A nanobody against a universal stress protein

The target is a universal stress protein from a Dehalococcoidia bacterium. The binding site is mostly helical, with neighbouring loops and a short stretch of strand. All structures and outcomes here are computed, and none comes from an assay.

Target sequence: MYRSILVPLDSTPEAERALPHVRTLQAAVGGQVTLLLVAESAETTLAAVAEMFGASGSVRAAIERENTLEAVGQAYLRNVRDDVGKPGWRLLVAEGNPAEAIAEEAVRGGHDLVVMASHARRGLGRLLFGSVADEVIRRGRVPTLVVPDEDDEEE

Starting nanobody: QVQLVESGGGLVQAGGSLRLSCAASGFTSSIIYMGWYRQAPGKEREFVAAILLSGGSTYYADSVKGRFTISRDNAKNTVYLQMNSLKPEDTAVYYCAVLKLFAGRKGEFYRYWGQGTQVTVSS

Folding the sequences together gives this model.
Amino acid sequence: MYRSILVPLDSTPEAERALPHVRTLQAAVGGQVTLLLVAESAETTLAAVAEMFGASGSVRAAIERENTLEAVGQAYLRNVRDDVGKPGWRLLVAEGNPAEAIAEEAVRGGHDLVVMASHARRGLGRLLFGSVADEVIRRGRVPTLVVPDEDDEEE
Amino acid sequence: QVQLVESGGGLVQAGGSLRLSCAASGFTSSIIYMGWYRQAPGKEREFVAAILLSGGSTYYADSVKGRFTISRDNAKNTVYLQMNSLKPEDTAVYYCAVLKLFAGRKGEFYRYWGQGTQVTVSS
């Protein structure tokens, strides 16, 4: 039984395609769900937040003080949980390389399944996943369900 | 795509009040702020107010603090700007904006603008 499901997201609709599958699995087995947002750079994210207001002086300082990567990431994940999840879904924000952060959290958090979306395409005569999903699968630490995209053109 | 519909602009005497509204459609979970900017003739667009959609934190330009209040309809992706004690200096085109997070691309944000609504404050 999958009792602890880790769901990596990256704020894109493509990654969120995993969520209907997570809902179905949770309904079937009653496991806990943890949403994980990985941001590659907190510094870049925080700078972008400050710039988005075109603000200076006291407004910029207040924004920078109150809008950590954790706060901004939690805000996104709460939106996801409110839209398609359940109140008991757990929310985590991490910084770093996505594949590394996912694999490390899967072990550290005792997760027994990872469910994630990936853009699948063929190359070199075989099916290929995006680099993040491919790396998570190659690490082989936790069973991983990968939700492929349609055979659309590139991103 | 995100579509923004502003309303509530008009002509008002100094000391009066107006309430602007902005309804957003085509939302995704990555939209985390909504806000208002304004542009007076011959000036650059400037920040007025913003609200964090999760949790409701609000931010105001110093020139409007205590006079303007931003709020959100929890059931809809709609924000309001209550403008009280209006001054001729508040005359501008007011633009609704939404701010989207793209964490997977090193925390990029995209800012989308509405068409704007004219506010004119006569002396």

Residues are numbered sequentially along each chain, not by an antibody scheme. Of the nanobody's three binding loops, CDR1 lies against target Tyr76 and Asn79, CDR2 reaches target Glu66, Asn67 and Arg78, and CDR3 spans target Ser11, Leu37 and Met52. Framework residues gather around target Phe53. Each variant adds a nanobody mutation to the baseline, the best design so far, and is compared with it.

Is there any binding benefit from Ser29Pro?

Result: Yes, a predicted benefit, and this variant becomes the baseline. In CDR1, proline keeps serine's packing against target Tyr76, Asn79 and Val80 and its backbone hydrogen bond to Asn79, while also reaching Glu16. Its ring restricts the backbone, which may hold the loop in a suitable shape.

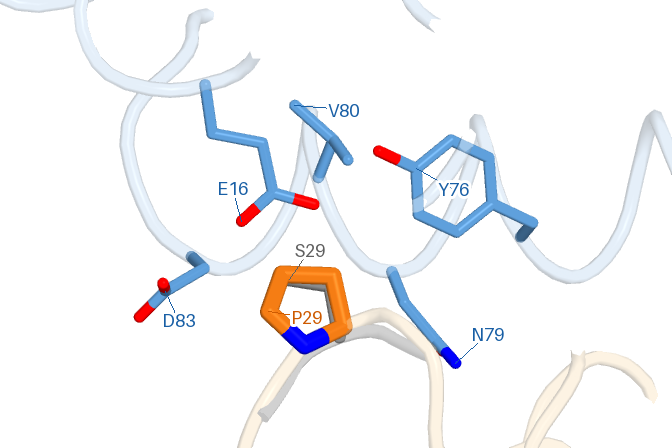
Ser29Pro near target Glu16, Tyr76, Asn79 and Val80, with the old side chain gray, the new one orange and target residues blue. Throughout, dashed lines are the polar contacts of just the one model drawn; the discussion ignores those that don't recur across predictions.

Does the Leu101Asn variant bind less or more avidly than the baseline?

Result: Far less avidly, by prediction. This CDR3 leucine rests against target Ser11 and Val72, with a backbone hydrogen bond to Ser11. Asparagine touches Ser11 and Pro13 but loses Val72 and that bond. The pose shifts, and nanobody Pro29 loses much of its packing. A polar amide seems a poor substitute for leucine's nonpolar surface.

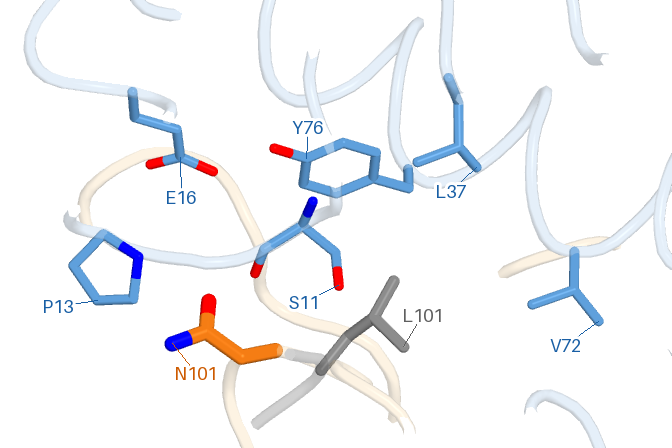
Leu101Asn with target Ser11, Pro13, Val72 and Tyr76.

What is the verdict on Phe109Trp?

Result: Beneficial in the model, so it is carried forward. Both CDR3 rings contact target Ala48, Val49 and Val72, but tryptophan also reaches Met52 and replaces packing at Thr45 with a hydrogen bond to its backbone. A broader ring with a hydrogen bond donor plausibly suits this largely nonpolar helical surface.

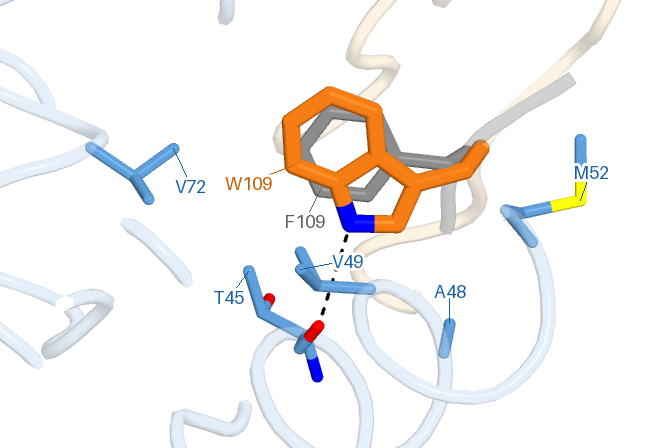
Phe109Trp with target Thr45, Ala48, Val49, Met52 and Val72.

Does Leu101Pro strengthen binding to the target?

Result: No, predicted binding gets weaker. Proline touches target Val72, but leucine's backbone hydrogen bond to Ser11 disappears. The pose shifts, and nanobody Ala103 and Trp109 lose hydrogen bonds too. Proline lacks a backbone NH and limits backbone angles, either of which could unsettle CDR3.

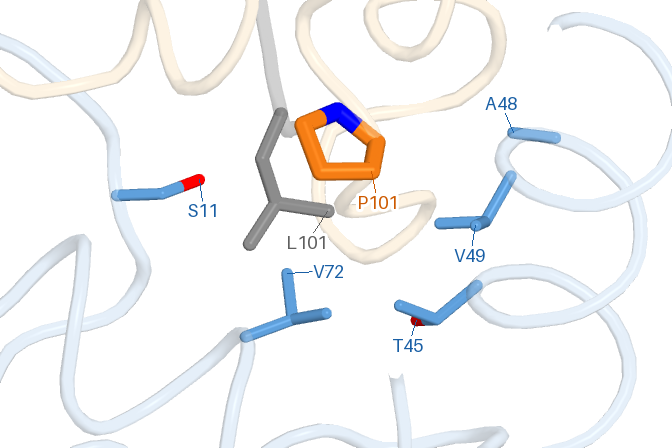
Leu101Pro with target Ser11, Thr45 and Val72.

Does Pro29Trp bring any binding benefit?

Result: None, it is a predicted liability. Tryptophan retains proline's partners, adds target Leu19, Asp83 and Val84, and forms a hydrogen bond to Asp83. Elsewhere, however, nanobody Tyr59 and Trp109 lose their bonds to target Asn67 and Thr45, respectively. The local gains may come at the expense of the overall fit.

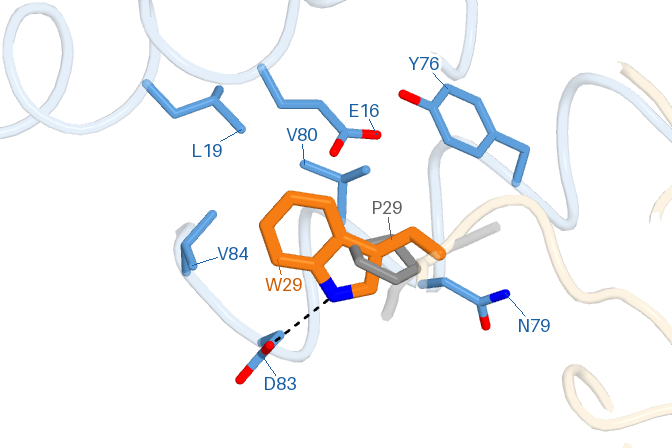
Pro29Trp with target Glu16, Leu19, Tyr76, Asp83 and Val84.

Is the Ile31Leu variant a less or more avid binder than the baseline?

Result: Far less avid, as computed. Either CDR1 residue makes the same backbone hydrogen bond to target Asn79, so the contacts do not explain the loss.

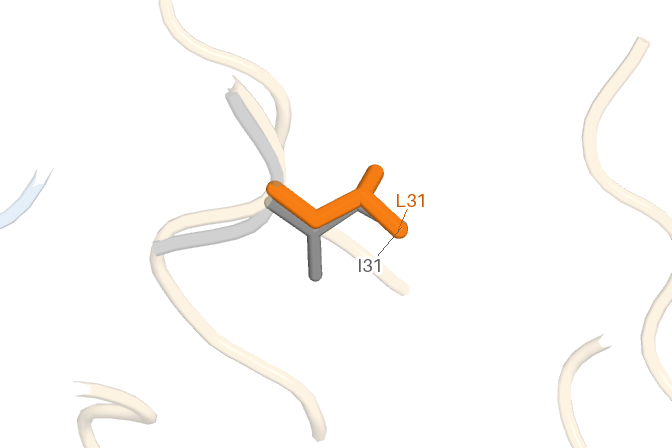
Ile31Leu, with no target residue close enough to be drawn.

What is the verdict on Tyr59Met?

Result: Detrimental, by prediction. This CDR2 tyrosine lies against target Ile63 and forms hydrogen bonds to Glu66 and Asn67. Methionine keeps Ile63 and adds Phe53 but makes neither bond, suggesting that nonpolar contact alone cannot replace the hydroxyl group.

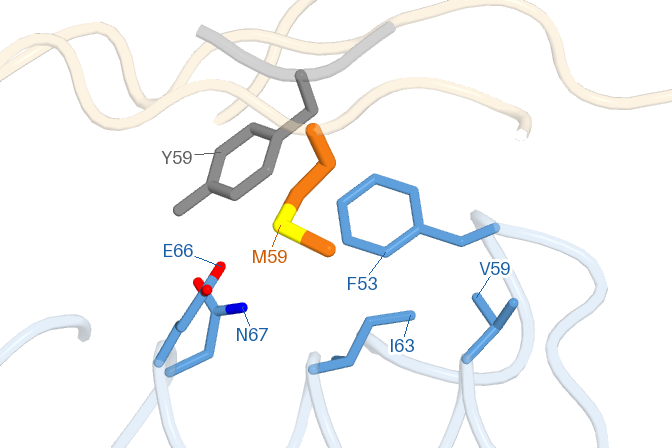
Tyr59Met with target Phe53, Ile63, Glu66 and Asn67.

Does Ile31Ser strengthen binding?

Result: No, modelled binding gets weaker. The backbone bond to target Asn79 survives, although nanobody Ser54 stops packing against target Arg78. Since leucine also fares poorly here, isoleucine may help shape CDR1, but the contacts do not establish this.

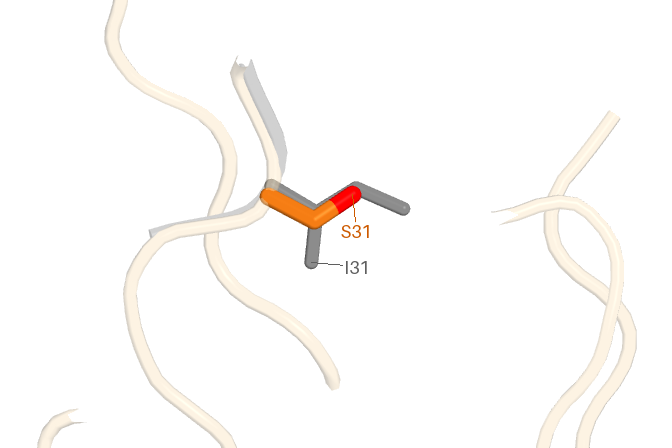
Ile31Ser, with no target residue near enough to show.

Is there any binding benefit from Arg105Trp?

Result: None, it is a liability in the model. This CDR3 arginine only grazes target Glu40, and tryptophan merely brushes Asp10, Ala39, Glu40 and Ser41. Nanobody Leu101 and Trp109 lose hydrogen bonds. Giving up a positive charge near acidic residues, with no firm packing in return, may explain the cost.

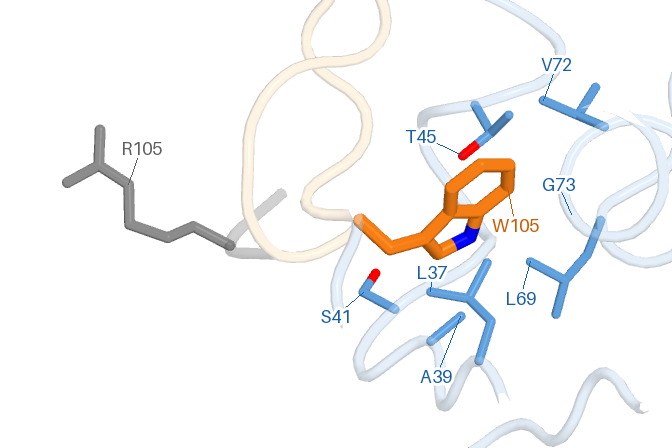
Arg105Trp with target Leu37, Ala39 and Ser41, the old binder laid onto the new pose.

Does the Ala103Val variant bind less or more avidly than the baseline?

Result: Far more avidly, by prediction, and the mutation joins Ser29Pro/Phe109Trp in the baseline. Like alanine, this CDR3 valine contacts target Leu37 and bonds through its backbone to Ser11. Its extra methyl groups may fill the nonpolar space better, though the unchanged partners leave the size of the gain unexplained. Elsewhere, nanobody Tyr33, Phe47 and Ser54 gain contacts, while Leu101 and Trp109 lose their hydrogen bonds to target Ser11 and Thr45, which therefore seem dispensable.

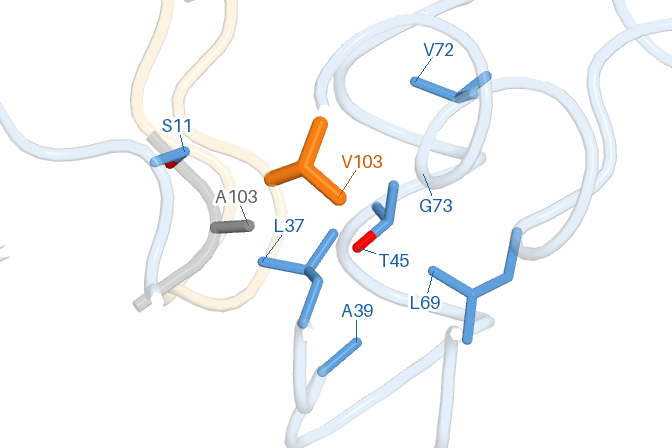
Ala103Val with target Ser11, Leu37, Ala39, Leu69 and Val72.

What is the verdict on Arg105Gly?

Result: Detrimental, as computed. In the current baseline, arginine lies against target Asp10 and Thr12 and forms a salt bridge with Asp10. Glycine loses all this and only skims Glu40. As with tryptophan, the missing charge is a plausible cause, and glycine may also loosen the loop.

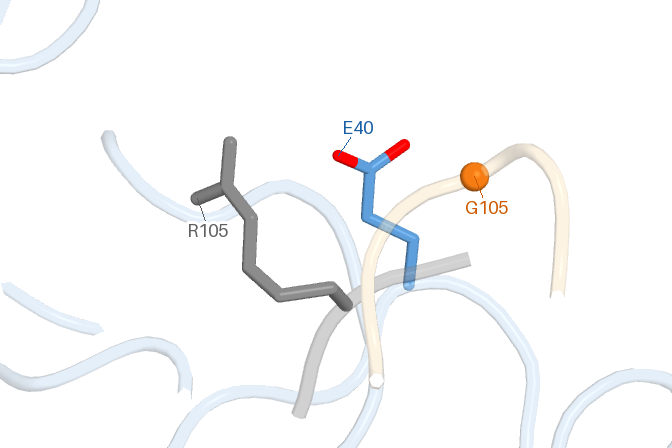
Arg105Gly with target Glu40, the old binder laid onto the new pose.

Does Pro29Ser strengthen binding?

Result: No, predicted binding gets much weaker. The restored serine touches target Val80 and forms a hydrogen bond to Asp83, but gives up proline's packing against Glu16, Tyr76 and Asn79 and the backbone bond to Asn79. This supports the idea that proline keeps CDR1 seated.

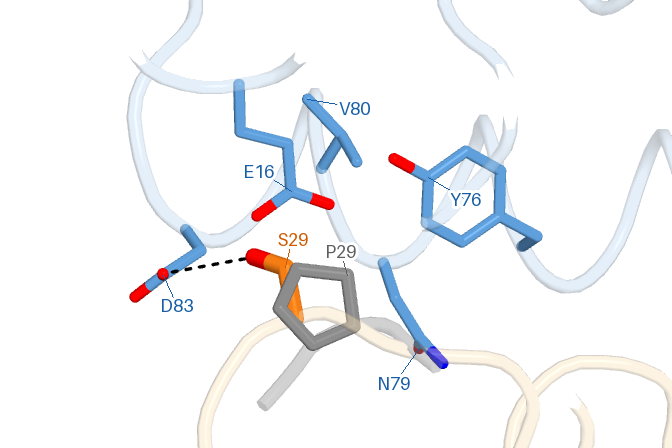
Pro29Ser with target Glu16, Tyr76, Asn79, Val80 and Asp83.

Does Lys106Gln offer any binding benefit?

Result: No benefit and no harm are predicted, and the baseline keeps lysine. Both residues make only glancing contact with target Thr44, so this CDR3 side chain probably contributes little.

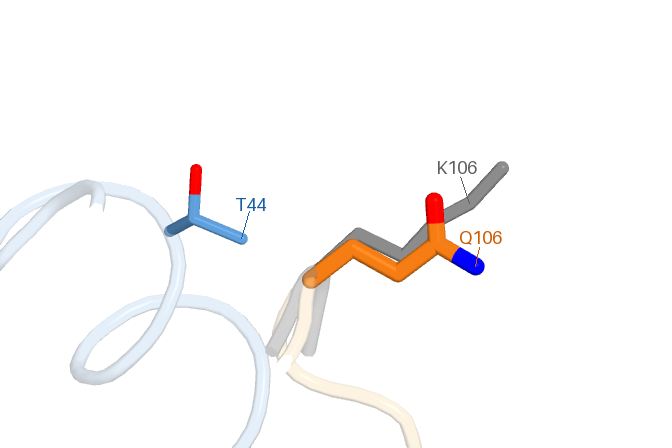
Lys106Gln with target Thr44.

Is the Leu101Lys variant a less or more avid binder than the baseline?

Result: Far less avid in the model. Leucine now rests against target Met52, whereas lysine meets Thr12. Nanobody Ile31 loses its bond to target Asn79, and nanobody Tyr33 loses packing against target Met52 and Asn67. A charge in this nonpolar setting may disturb the wider interface.

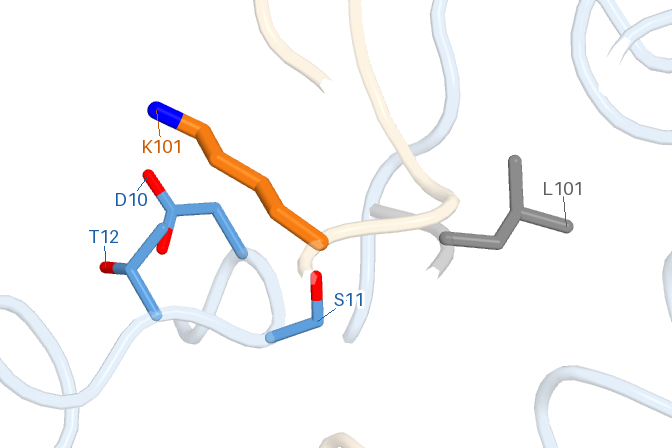
Leu101Lys with target Asp10, Ser11 and Thr12, the old binder laid onto the new pose.

What is the verdict on Pro29Arg?

Result: Strongly detrimental, by prediction. Arginine forms salt bridges with target Glu16 and Asp83 and keeps the backbone bond to Asn79, but loses proline's contact with Tyr76. Nanobody Ser54 also loses contacts with target Arg78. Complementary charges apparently cannot make up for proline's compact, rigid ring.

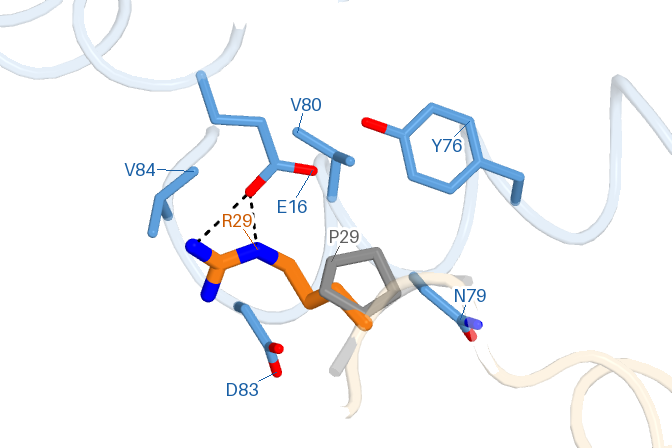
Pro29Arg with target Glu16, Tyr76, Asn79 and Asp83.

Does Phe102Thr strengthen binding?

Result: No, computed binding gets weaker. This CDR3 phenylalanine sits against target Thr12, while the smaller threonine scarcely reaches Ser11 and Thr12. Nanobody Arg105 also loses its salt bridge to target Asp10, so the ring may both supply contact and support its neighbours.

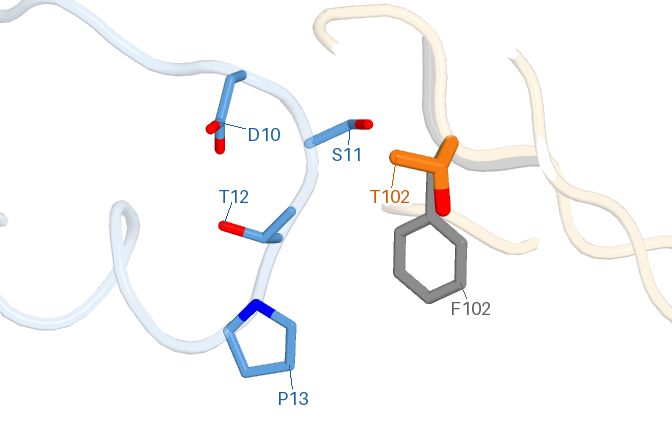
Phe102Thr with target Asp10, Ser11, Thr12 and Pro13.

Is there any binding benefit from Tyr59Asn?

Result: None, it is a predicted liability. Asparagine touches target Phe53 but loses tyrosine's packing against Ile63 and Glu66 and its hydrogen bonds to Glu66 and Asn67. Taken with the methionine variant, this suggests that the position needs both reach and a polar tip.

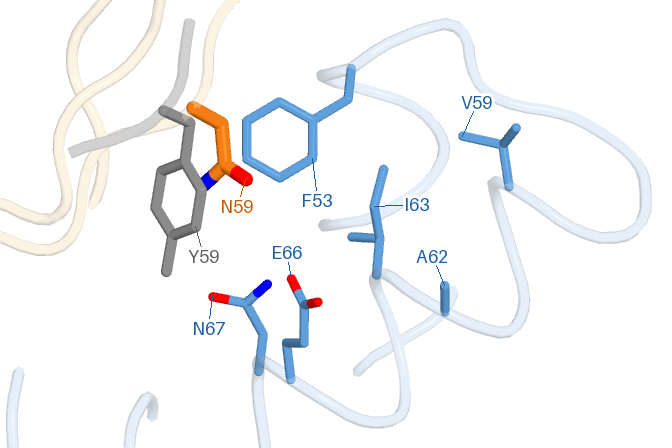
Tyr59Asn with target Phe53, Ile63, Glu66 and Asn67.

The best design overall is Ser29Pro/Ala103Val/Phe109Trp. It is predicted to bind far better than the starting nanobody, and its interface is modelled with confidence.

Final nanobody: QVQLVESGGGLVQAGGSLRLSCAASGFTPSIIYMGWYRQAPGKEREFVAAILLSGGSTYYADSVKGRFTISRDNAKNTVYLQMNSLKPEDTAVYYCAVLKLFVGRKGEWYRYWGQGTQVTVSS

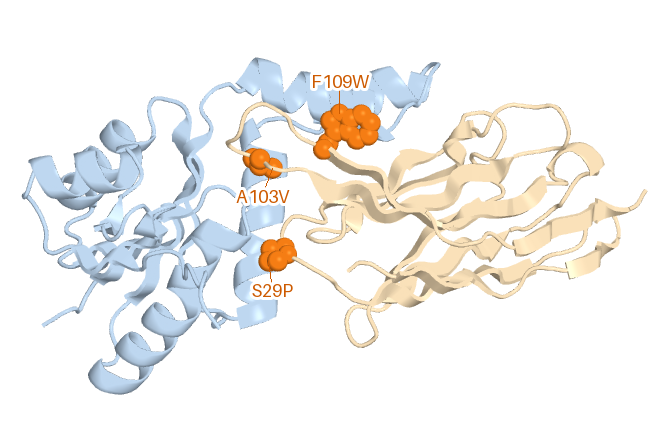
The whole final complex, with the target pale blue, the nanobody pale orange and the Ser29Pro/Ala103Val/Phe109Trp side chains as orange spheres.

Against this target, the predictions favor nonpolar side chains along CDR3: valine at 103 against target Leu37, tryptophan at 109 against target Ala48 and Met52, leucine at 101 beside target Met52, and phenylalanine at 102 against target Thr12. They also favor arginine at 105 near target Asp10, whereas position 106 accepts lysine or glutamine.

In the other loops, they favor proline at 29 against target Tyr76 and Asn79, isoleucine at 31, and tyrosine at 59 to reach target Glu66 and Asn67. Nanobody Tyr33, Tyr37, Phe47, Ala50 and Leu99 surround target Phe53, although no variant tests their importance.

The predictions argue against polar, charged or proline replacements at nanobody position 101, against removing the charge at 105 or the rings at 59 and 102, and against even the conservative change to leucine at 31. They also discourage trading Pro29 for a larger side chain, since added hydrogen bonds or salt bridges there still come with weaker predicted binding.